Side-chain changes in a minibinder against a Poales DJ-1/PfpI domain protein

The binder covers a largely nonpolar surface of a DJ-1/PfpI domain-containing protein from Poales, formed by a helix and neighboring strands, with charged residues along its edges. The starting design is a helical minibinder of 64 residues. All structures and binding changes described here are computed, not measured in the laboratory.

Target sequence, possibly one domain of the protein: MASTSKKVLVPIANGTEPIEAVVTIDVLRRAGADVTVASVGKEKQVEASWGVKLVADVLITDCTGSSFDLISLPGGIPGACNLRDCLELQNLVKNHASNGGLYATICAAPAVALASWVYSMA

Starting binder: HSEIKKETAAKVLRSILLSALENGGKEKRKKFKKILKKFEKLLKSGNYSVDEITDLMEELLENI

Structure prediction before any mutation:
């Protein structure tokens, strides 16, 4: 879809729950979204839970100038902790939220991180 | 046989839809509530597919 596709950021990290990440990406892309999968680590390849290796499209540092319609955070421990601790992602989510942008989390751990980021801005 | 996939897909849709209801603004709240009702009916049927979840996701994305 050319001109009206919604842009979605799905950040992933070492320890991300792989089923949640992959299903999120799959459903959103099937629904017509332009999904960017971004690693918060040093490399595009992350080791998700259970030894599953995932390769992101980009690094989160490549997204700092980009805008998205939705930011969707997959779960998993320690994946959610690694997302929480990423300053680049924190700044991107804060800017997104300050512009009224939508964000979502699949489990409680990323929701706690997201609430900490958003509420610290208020 | 893809029970975990459709259950996870439903969780994904639920997560985004609830966020849209909380944070998506007053003008779109009716549209998001309409999608939520469709989603709840689909789940209650007990016999839904990933494709049906994806269709609702597409409708949701059109409105965010």
């Amino acid at each position: 879809m050319a001109s009206t596709s919604k842009k979605v950021l799905v950040p992933i990290a070492n320890g991300t729950e792989p089923i949640e990440a992959v299903v999120t990406i799959d459903v959103l892309r099937r629904a017509g979204a332009d999904v960017t999968v971004a690693s918060v680590g040093k490399e595009k390849q992350v080791e998700a839970s259970w030894g599953v290796k995932l390769v992101a499209d980009v690094l989160i540092t490549d997204c700092t100038g980009s805008s998205f319609d939705l930011i969707s955070l997959p779960g998993g421990i320690p994946g959610a902790c690694n997302l929480r601790d990423c300053l680049e992602l924190q700044n991107l989510v804060k800017n997104h939220a300050s512009n009224g942008g939508l964000y979502a989390t699949i489990c409680a751990a990323p929701a706690v991180a997201l609430a900490s980021w958003v509420y610290s801005m208020a | 046989h893809s029970e975990i996939k459709k259950e996870t897909a439903a969780k994904v849709l639920r997560s985004i839809l609830l966020s849209a209801l909380e944070n998506g603004g007053k003008e779109k709240r009716k549209k998001f509530k309409k999608i939520l009702k469709k989603f709840e009916k689909l789940l209650k049927s007990g016999n839904y597919s990933v494709d049906e979840i994806t269709d609702l996701m597409e409708e949701l994305l059109e409105n965010i």

Binder helix 1 runs from target Ile19 toward the strand carrying Leu102 to Ile106, while helix 3 lies over target Val27, Leu28, Arg30 and Ala31. Each variant is made from, and compared with, the best design so far.

V12L/T54W/M57V changes binder Val12, which touches target Thr24 and Ile106, and Thr54 and Met57, which together cover target Val27, Leu28, Arg30 and Ala31. Predicted recognition of the target is far poorer. Leu12 reaches target Leu28, Val57 loses it, and binder Asp51 loses its salt bridge to Arg30, possibly because the bulky Trp54 intrudes.

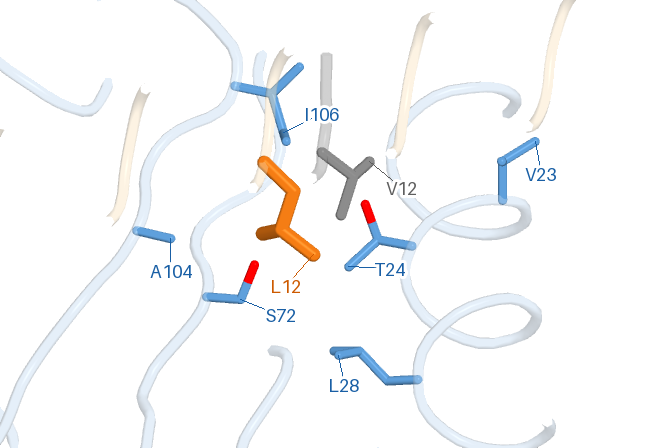
V12L near target Thr24, Leu28 and Ile106, with the old side chain gray, the new one orange and target residues blue. The close-ups each come from a single predicted structure, whose polar contacts are dashed; the text follows the consensus of the predictions, so the two can differ.

S19A/T54V replaces binder Ser19, hydrogen-bonded to the target Tyr103 backbone, and Thr54, against target Arg30 and Ala31. Predicted affinity rises, and both changes are carried forward. Ala19 retains contact with target Ala104, and Val54 adds Val27. Exchanging hydroxyls for compact nonpolar groups may outweigh the backbone hydrogen bonds lost by binder residues 15 and 19.

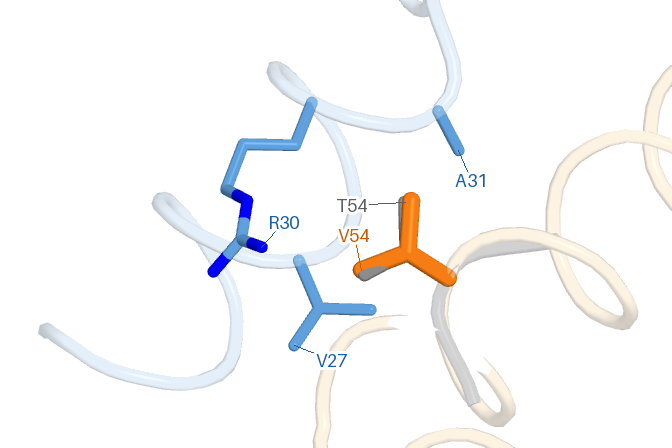
T54V beside target Val27, Arg30 and Ala31.

S15N/A20M/E58M alters binder Ser15 and Ala20, which skim the target's Leu102 to Ile106 stretch, and Glu58, on target Ala31. This binder is expected to bind less tightly. Met20 reaches target Leu70, but binder Leu61 loses Leu28, suggesting that added bulk disturbs the fit.

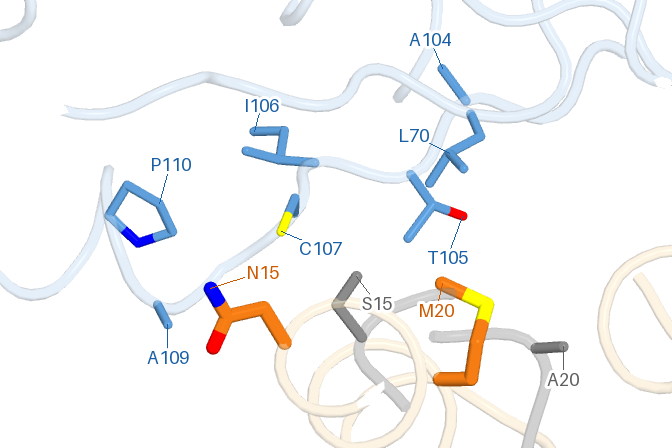
S15N and A20M near target Leu70, Ala104 and Cys107.

In K6R/N23Q/F32Y, binder Asn23 grazes target Leu102, while binder Lys6 and Phe32 have no stable partner. The variant is predicted to show stronger binding and becomes the best design so far. Gln23 lies against target Leu102 and Tyr103 and hydrogen-bonds to the Tyr103 backbone, and binder Ile16 gains Leu28. The longer amide is a plausible cause, although the three changes are not tested separately.

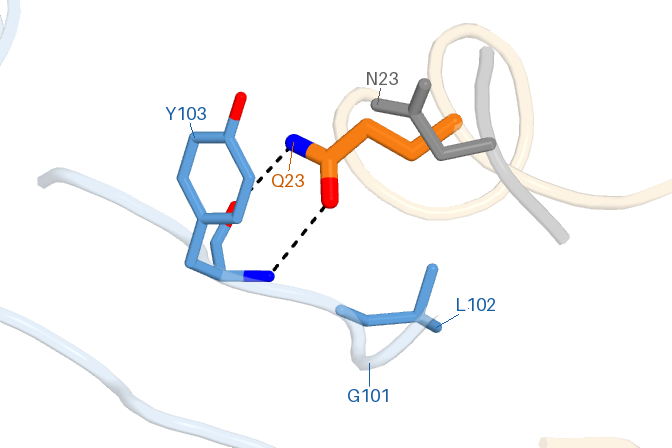
N23Q beside target Gly101, Leu102 and Tyr103.

I4Y/Q23E/E58D changes that glutamine along with binder Ile4, on target Ile19, and Glu58, on target Ala31. In the modelled complex, the variant is predicted to bind less favorably. Tyr4 and Asp58 keep their partners, but Glu23 loses the hydrogen bond and most of its packing, probably because a carboxylate cannot donate to a backbone carbonyl.

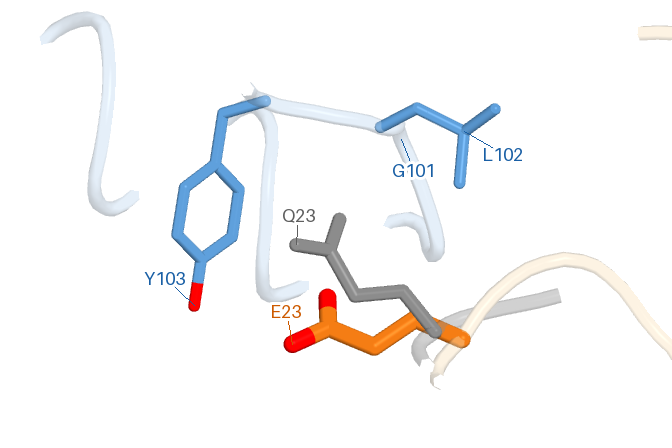
Q23E beside target Gly101, Leu102 and Tyr103.

K5R/Y48W replaces binder Lys5, which pairs with target Asp26 near Arg30, and Tyr48, a loop residue with no consistent contact. Modelled recognition is essentially intact, and the changes are not kept. Arg5 preserves both the salt bridge and the nearby like charge, while Trp48 finds no partner.

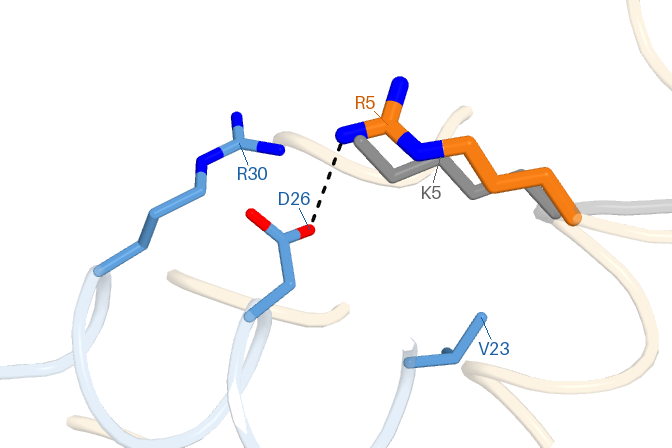
K5R near target Val23, Asp26 and Arg30.

S15L/Q23R alters binder Ser15, now resting on target Ile106, and Gln23, on target Leu102 and Tyr103. Computed affinity sinks below that of the best design so far. Leu15 adds no partner, and Arg23 keeps only its packing on Tyr103. Arginine can donate hydrogen bonds, so the missing bond suggests that length and shape matter too.

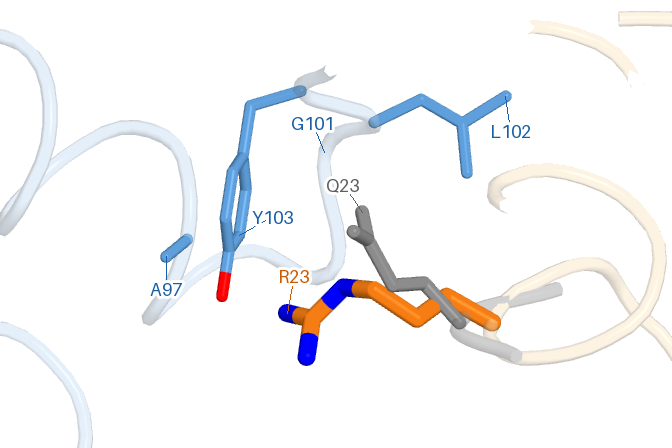
Q23R near target Gly101, Leu102 and Tyr103.

L61M/I64V changes binder Leu61, on target Leu28, Ala31 and Ala33, and the terminal Ile64, which touches target Leu102 and bonds through its backbone to target Lys6. This binder is predicted to bind about as tightly and is not adopted. Met61 keeps Leu28 and reaches target Lys6 and Leu70, while Val64 retains Leu102. Similar nonpolar side chains appear interchangeable here.

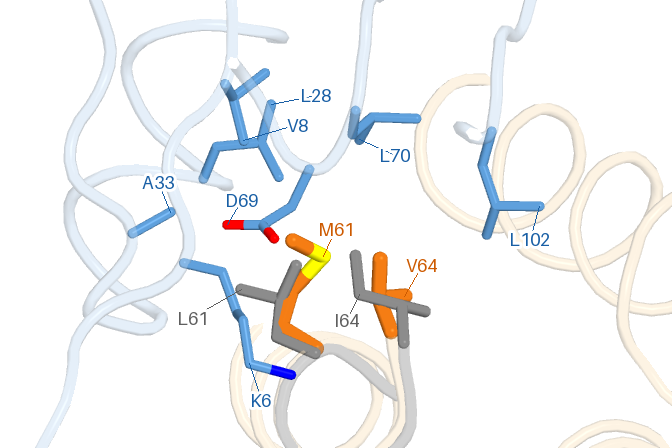
L61M and I64V among target Lys6, Leu28, Leu70 and Leu102.

T8V/S15E/M57E replaces binder Thr8, on target Ile19 and Val23, Ser15, on target Ile106, and Met57, on target Val27, Leu28 and Ala31. The variant is expected to show weaker binding. Binder Lys11 gains a salt bridge to target Glu20, but Glu57 loses Val27. Placing carboxylates against nonpolar surface likely costs more than the bridge returns.

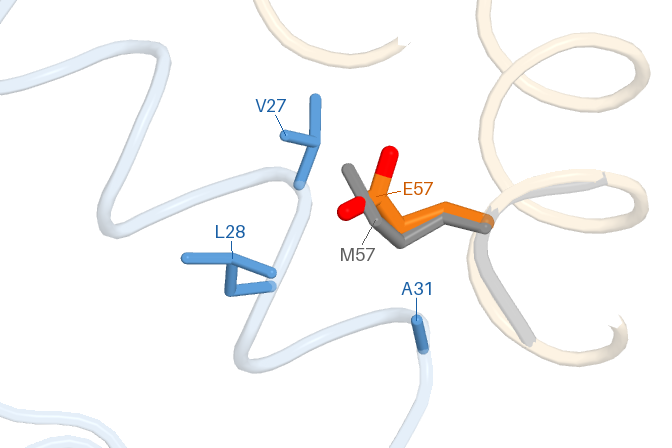
M57E over target Val27, Leu28 and Ala31.

V12H/V54F/M57L alters binder Val12, on target Val23 and Thr24, and Val54 and Met57, both over target Val27 and Ala31. The modelled complex is far less favorable. His12 hydrogen-bonds to target Thr24, but Leu57 keeps only Ala31, and the start of binder helix 1 loses Ile19 and Asp26. The two rings may be too large for this close interface.

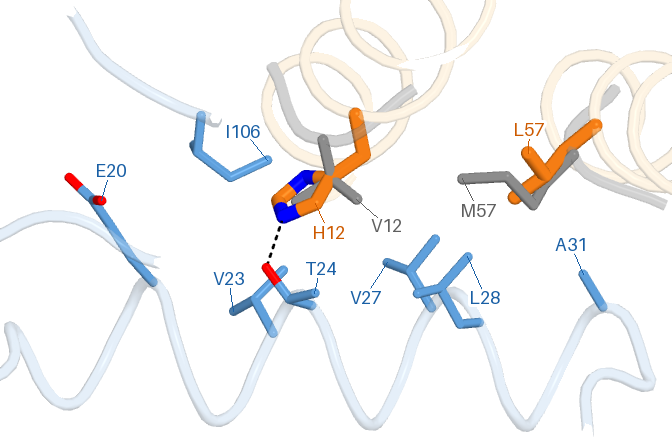
V12H and M57L near target Val23, Thr24, Val27 and Ala31.

K5E/K11M reverses the charge of binder Lys5, the partner of target Asp26, and replaces Lys11, which has no lasting contact. Predicted recognition is about the same, and neither change is retained. Glu5 faces a like charge, while Met11 touches target Glu20 and Cys107. Either the salt bridge contributes little or the new packing offsets its loss.

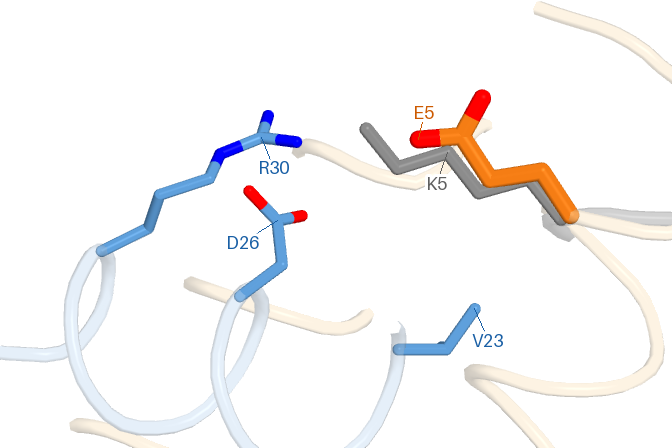
K5E near target Val23, Asp26 and Arg30.

K5R/E58Q changes binder Lys5, paired with target Asp26, and Glu58, on target Ala31. Predicted affinity stays about level, leaving the best design so far unchanged. Both contacts persist, suggesting that position 58 does not need a charge.

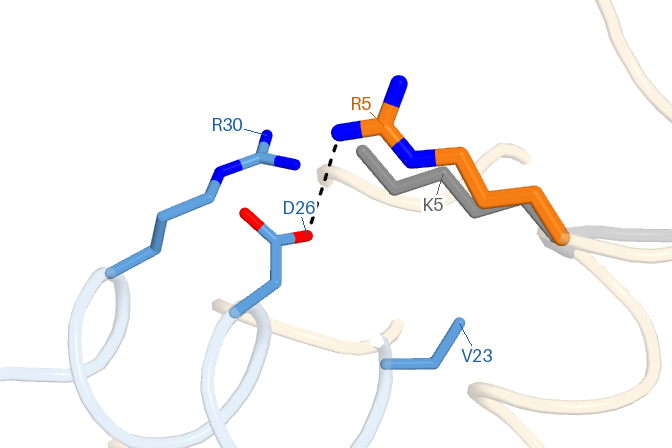
K5R beside target Asp26 and Arg30.

T8I/L61E replaces binder Thr8, on target Ile19 and Val23, and Leu61, on target Leu28, Ala31 and Ala33. This binder is expected to bind less tightly. Ile8 keeps its partners, and Glu61 hydrogen-bonds to the backbone of target Lys6 and Ala33 but leaves Leu28 and Ala31. The polar bonds apparently fail to replace nonpolar cover.

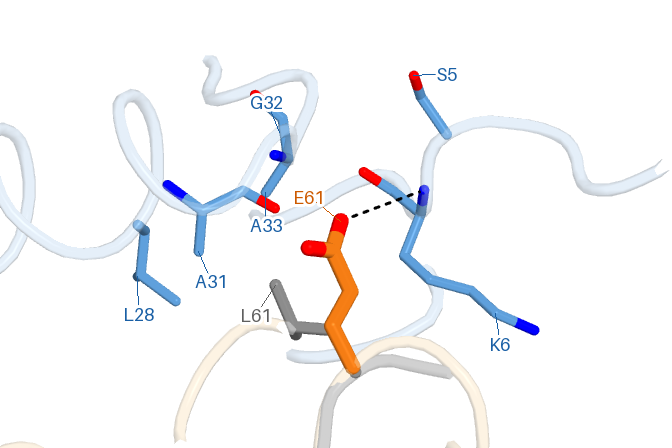
L61E near target Lys6, Leu28, Ala31 and Ala33.

I16V/A19R alters binder Ile16, on target Leu28 and Leu70, and Ala19, on target Ala104. Predicted binding is weaker. The shorter Val16 loses Leu28, Arg19 moves to target Tyr103, and binder Gln23 loses its hydrogen bond, perhaps through crowding by the arginine.

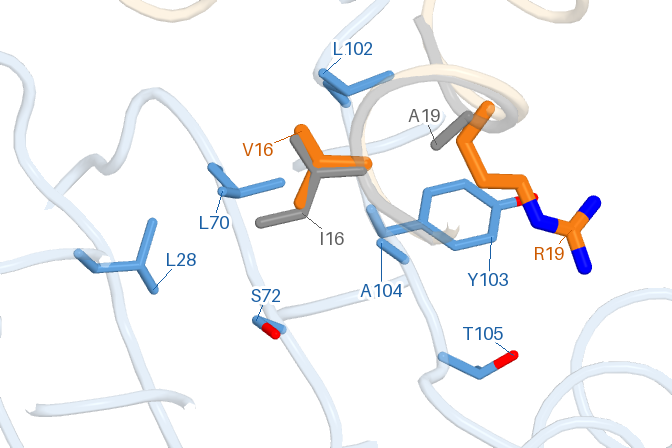
I16V and A19R near target Leu28, Leu70, Tyr103 and Ala104.

I16N/A20G changes the same isoleucine and binder Ala20, which lightly touches target Leu102. In complex with the target, the variant is computed to bind far less favorably. Asn16 leaves both target leucines for Ala104. A polar amide probably suits this hydrophobic patch poorly, and glycine may also destabilize the binder helix.

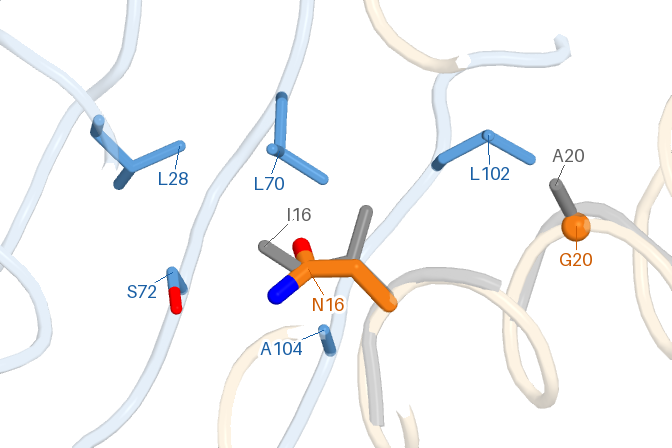
I16N and A20G near target Leu28, Leu70, Leu102 and Ala104.

A9L/A20K/V50A replaces binder Ala9, Ala20 and Val50, which only brush target Val23 and Val27, Leu102, and Arg30, respectively. Predicted recognition is far poorer. No reliable bound arrangement emerges, so contacts cannot explain the result, although the alanines may occupy spaces too tight for long side chains.

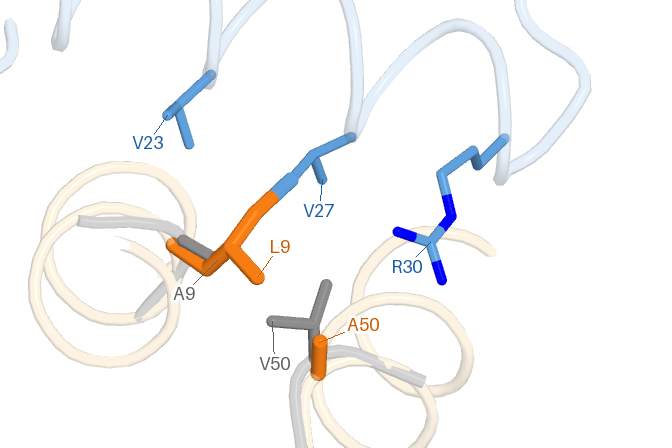
A9L and V50A near target Val23, Val27 and Arg30.

Q23Y/V50D/L61A alters binder Gln23, bonded to target Tyr103, Val50, close to target Arg30, and Leu61, on target Leu28, Ala31 and Ala33. Modelled affinity falls steeply. The binder shifts, Tyr23 merely grazes target Leu102, and Asp50 and Ala61 hold no stable contact. Losing two anchoring side chains together is a likely cause.

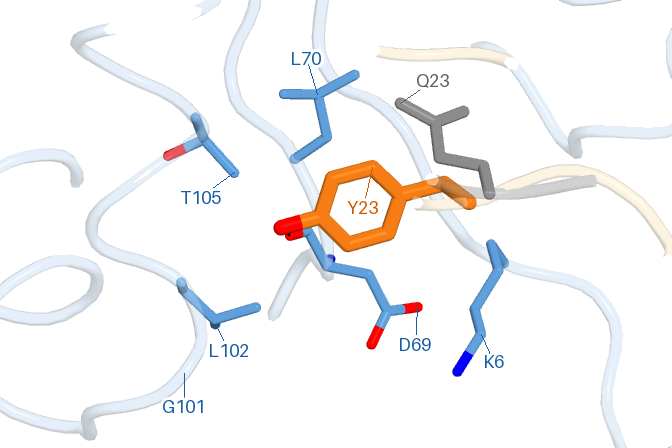
Q23Y near target Gly101 and Leu102, with the old binder overlaid on the new pose.

A19M/V54D changes binder Ala19, on target Ala104, and Val54, on target Val27, Arg30 and Ala31. This binder is predicted to bind far less tightly. Met19 adds target Tyr103, and Asp54 forms a salt bridge with Arg30 but gives up Val27 and Ala31. Nonpolar fit seems more valuable here than charge pairing.

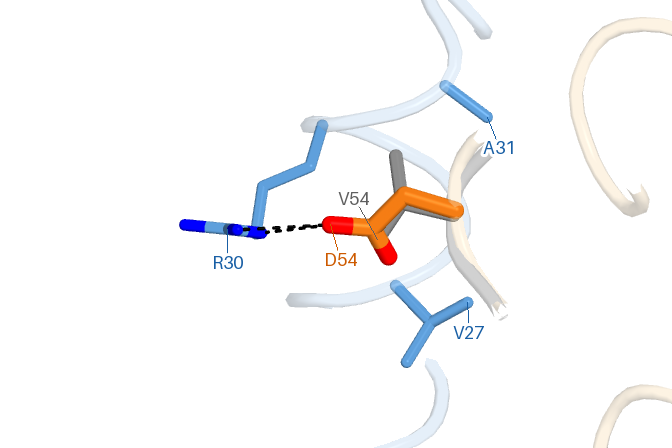
V54D beside target Val27, Arg30 and Ala31.

S15W/V54L enlarges binder Ser15, on target Ile106, and the same valine. The variant is expected to show weaker binding. Trp15 adds target Val23, but Leu54 keeps only Arg30, and the binder shifts away from Ile19 and Asp26. Extra volume probably prevents the original seating.

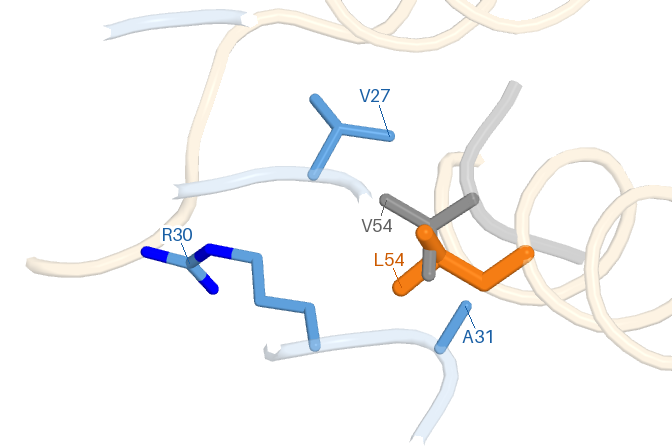
V54L beside target Val27, Arg30 and Ala31.

The best design overall carries K6R/S19A/N23Q/F32Y/T54V. Its interface is modelled with confidence, and its predicted binding is far better than that of the starting design.

Final binder: HSEIKRETAAKVLRSILLAALEQGGKEKRKKYKKILKKFEKLLKSGNYSVDEIVDLMEELLENI

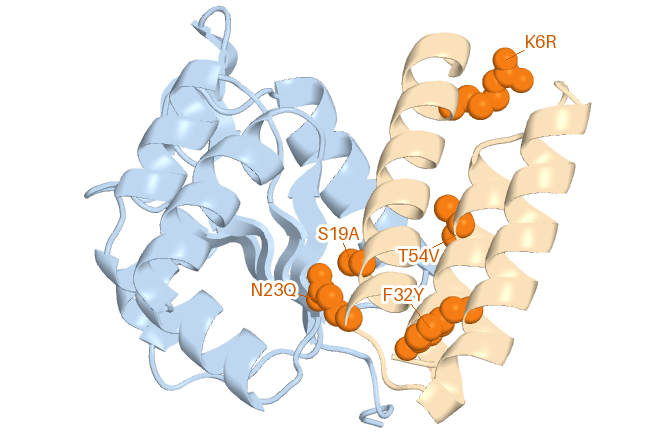
The final complex, with the target pale blue, the binder pale orange and side chains that differ from the start as orange spheres.

The predictions favor closely fitted nonpolar contacts across the target's helix and strands, although every variant combines changes and individual preferences remain inferences. On binder helix 1, they favor valine at 12 against target Val23 and Thr24, isoleucine at 16 against Leu28 and Leu70, and glutamine at 23 for the Tyr103 backbone. Small residues suit binder positions 9, 15, 19 and 20, with alanine preferred to glycine at 20. On helix 3, they favor valine at 54, methionine at 57, and leucine or methionine at 61, covering target Val27, Leu28 and Ala31. Binder position 5 appears tolerant. The changes to avoid are added bulk at 12, 15, 19, 20 or 54 and polar or charged side chains at 16, 54, 57 or 61, even when they bring a new hydrogen bond or salt bridge.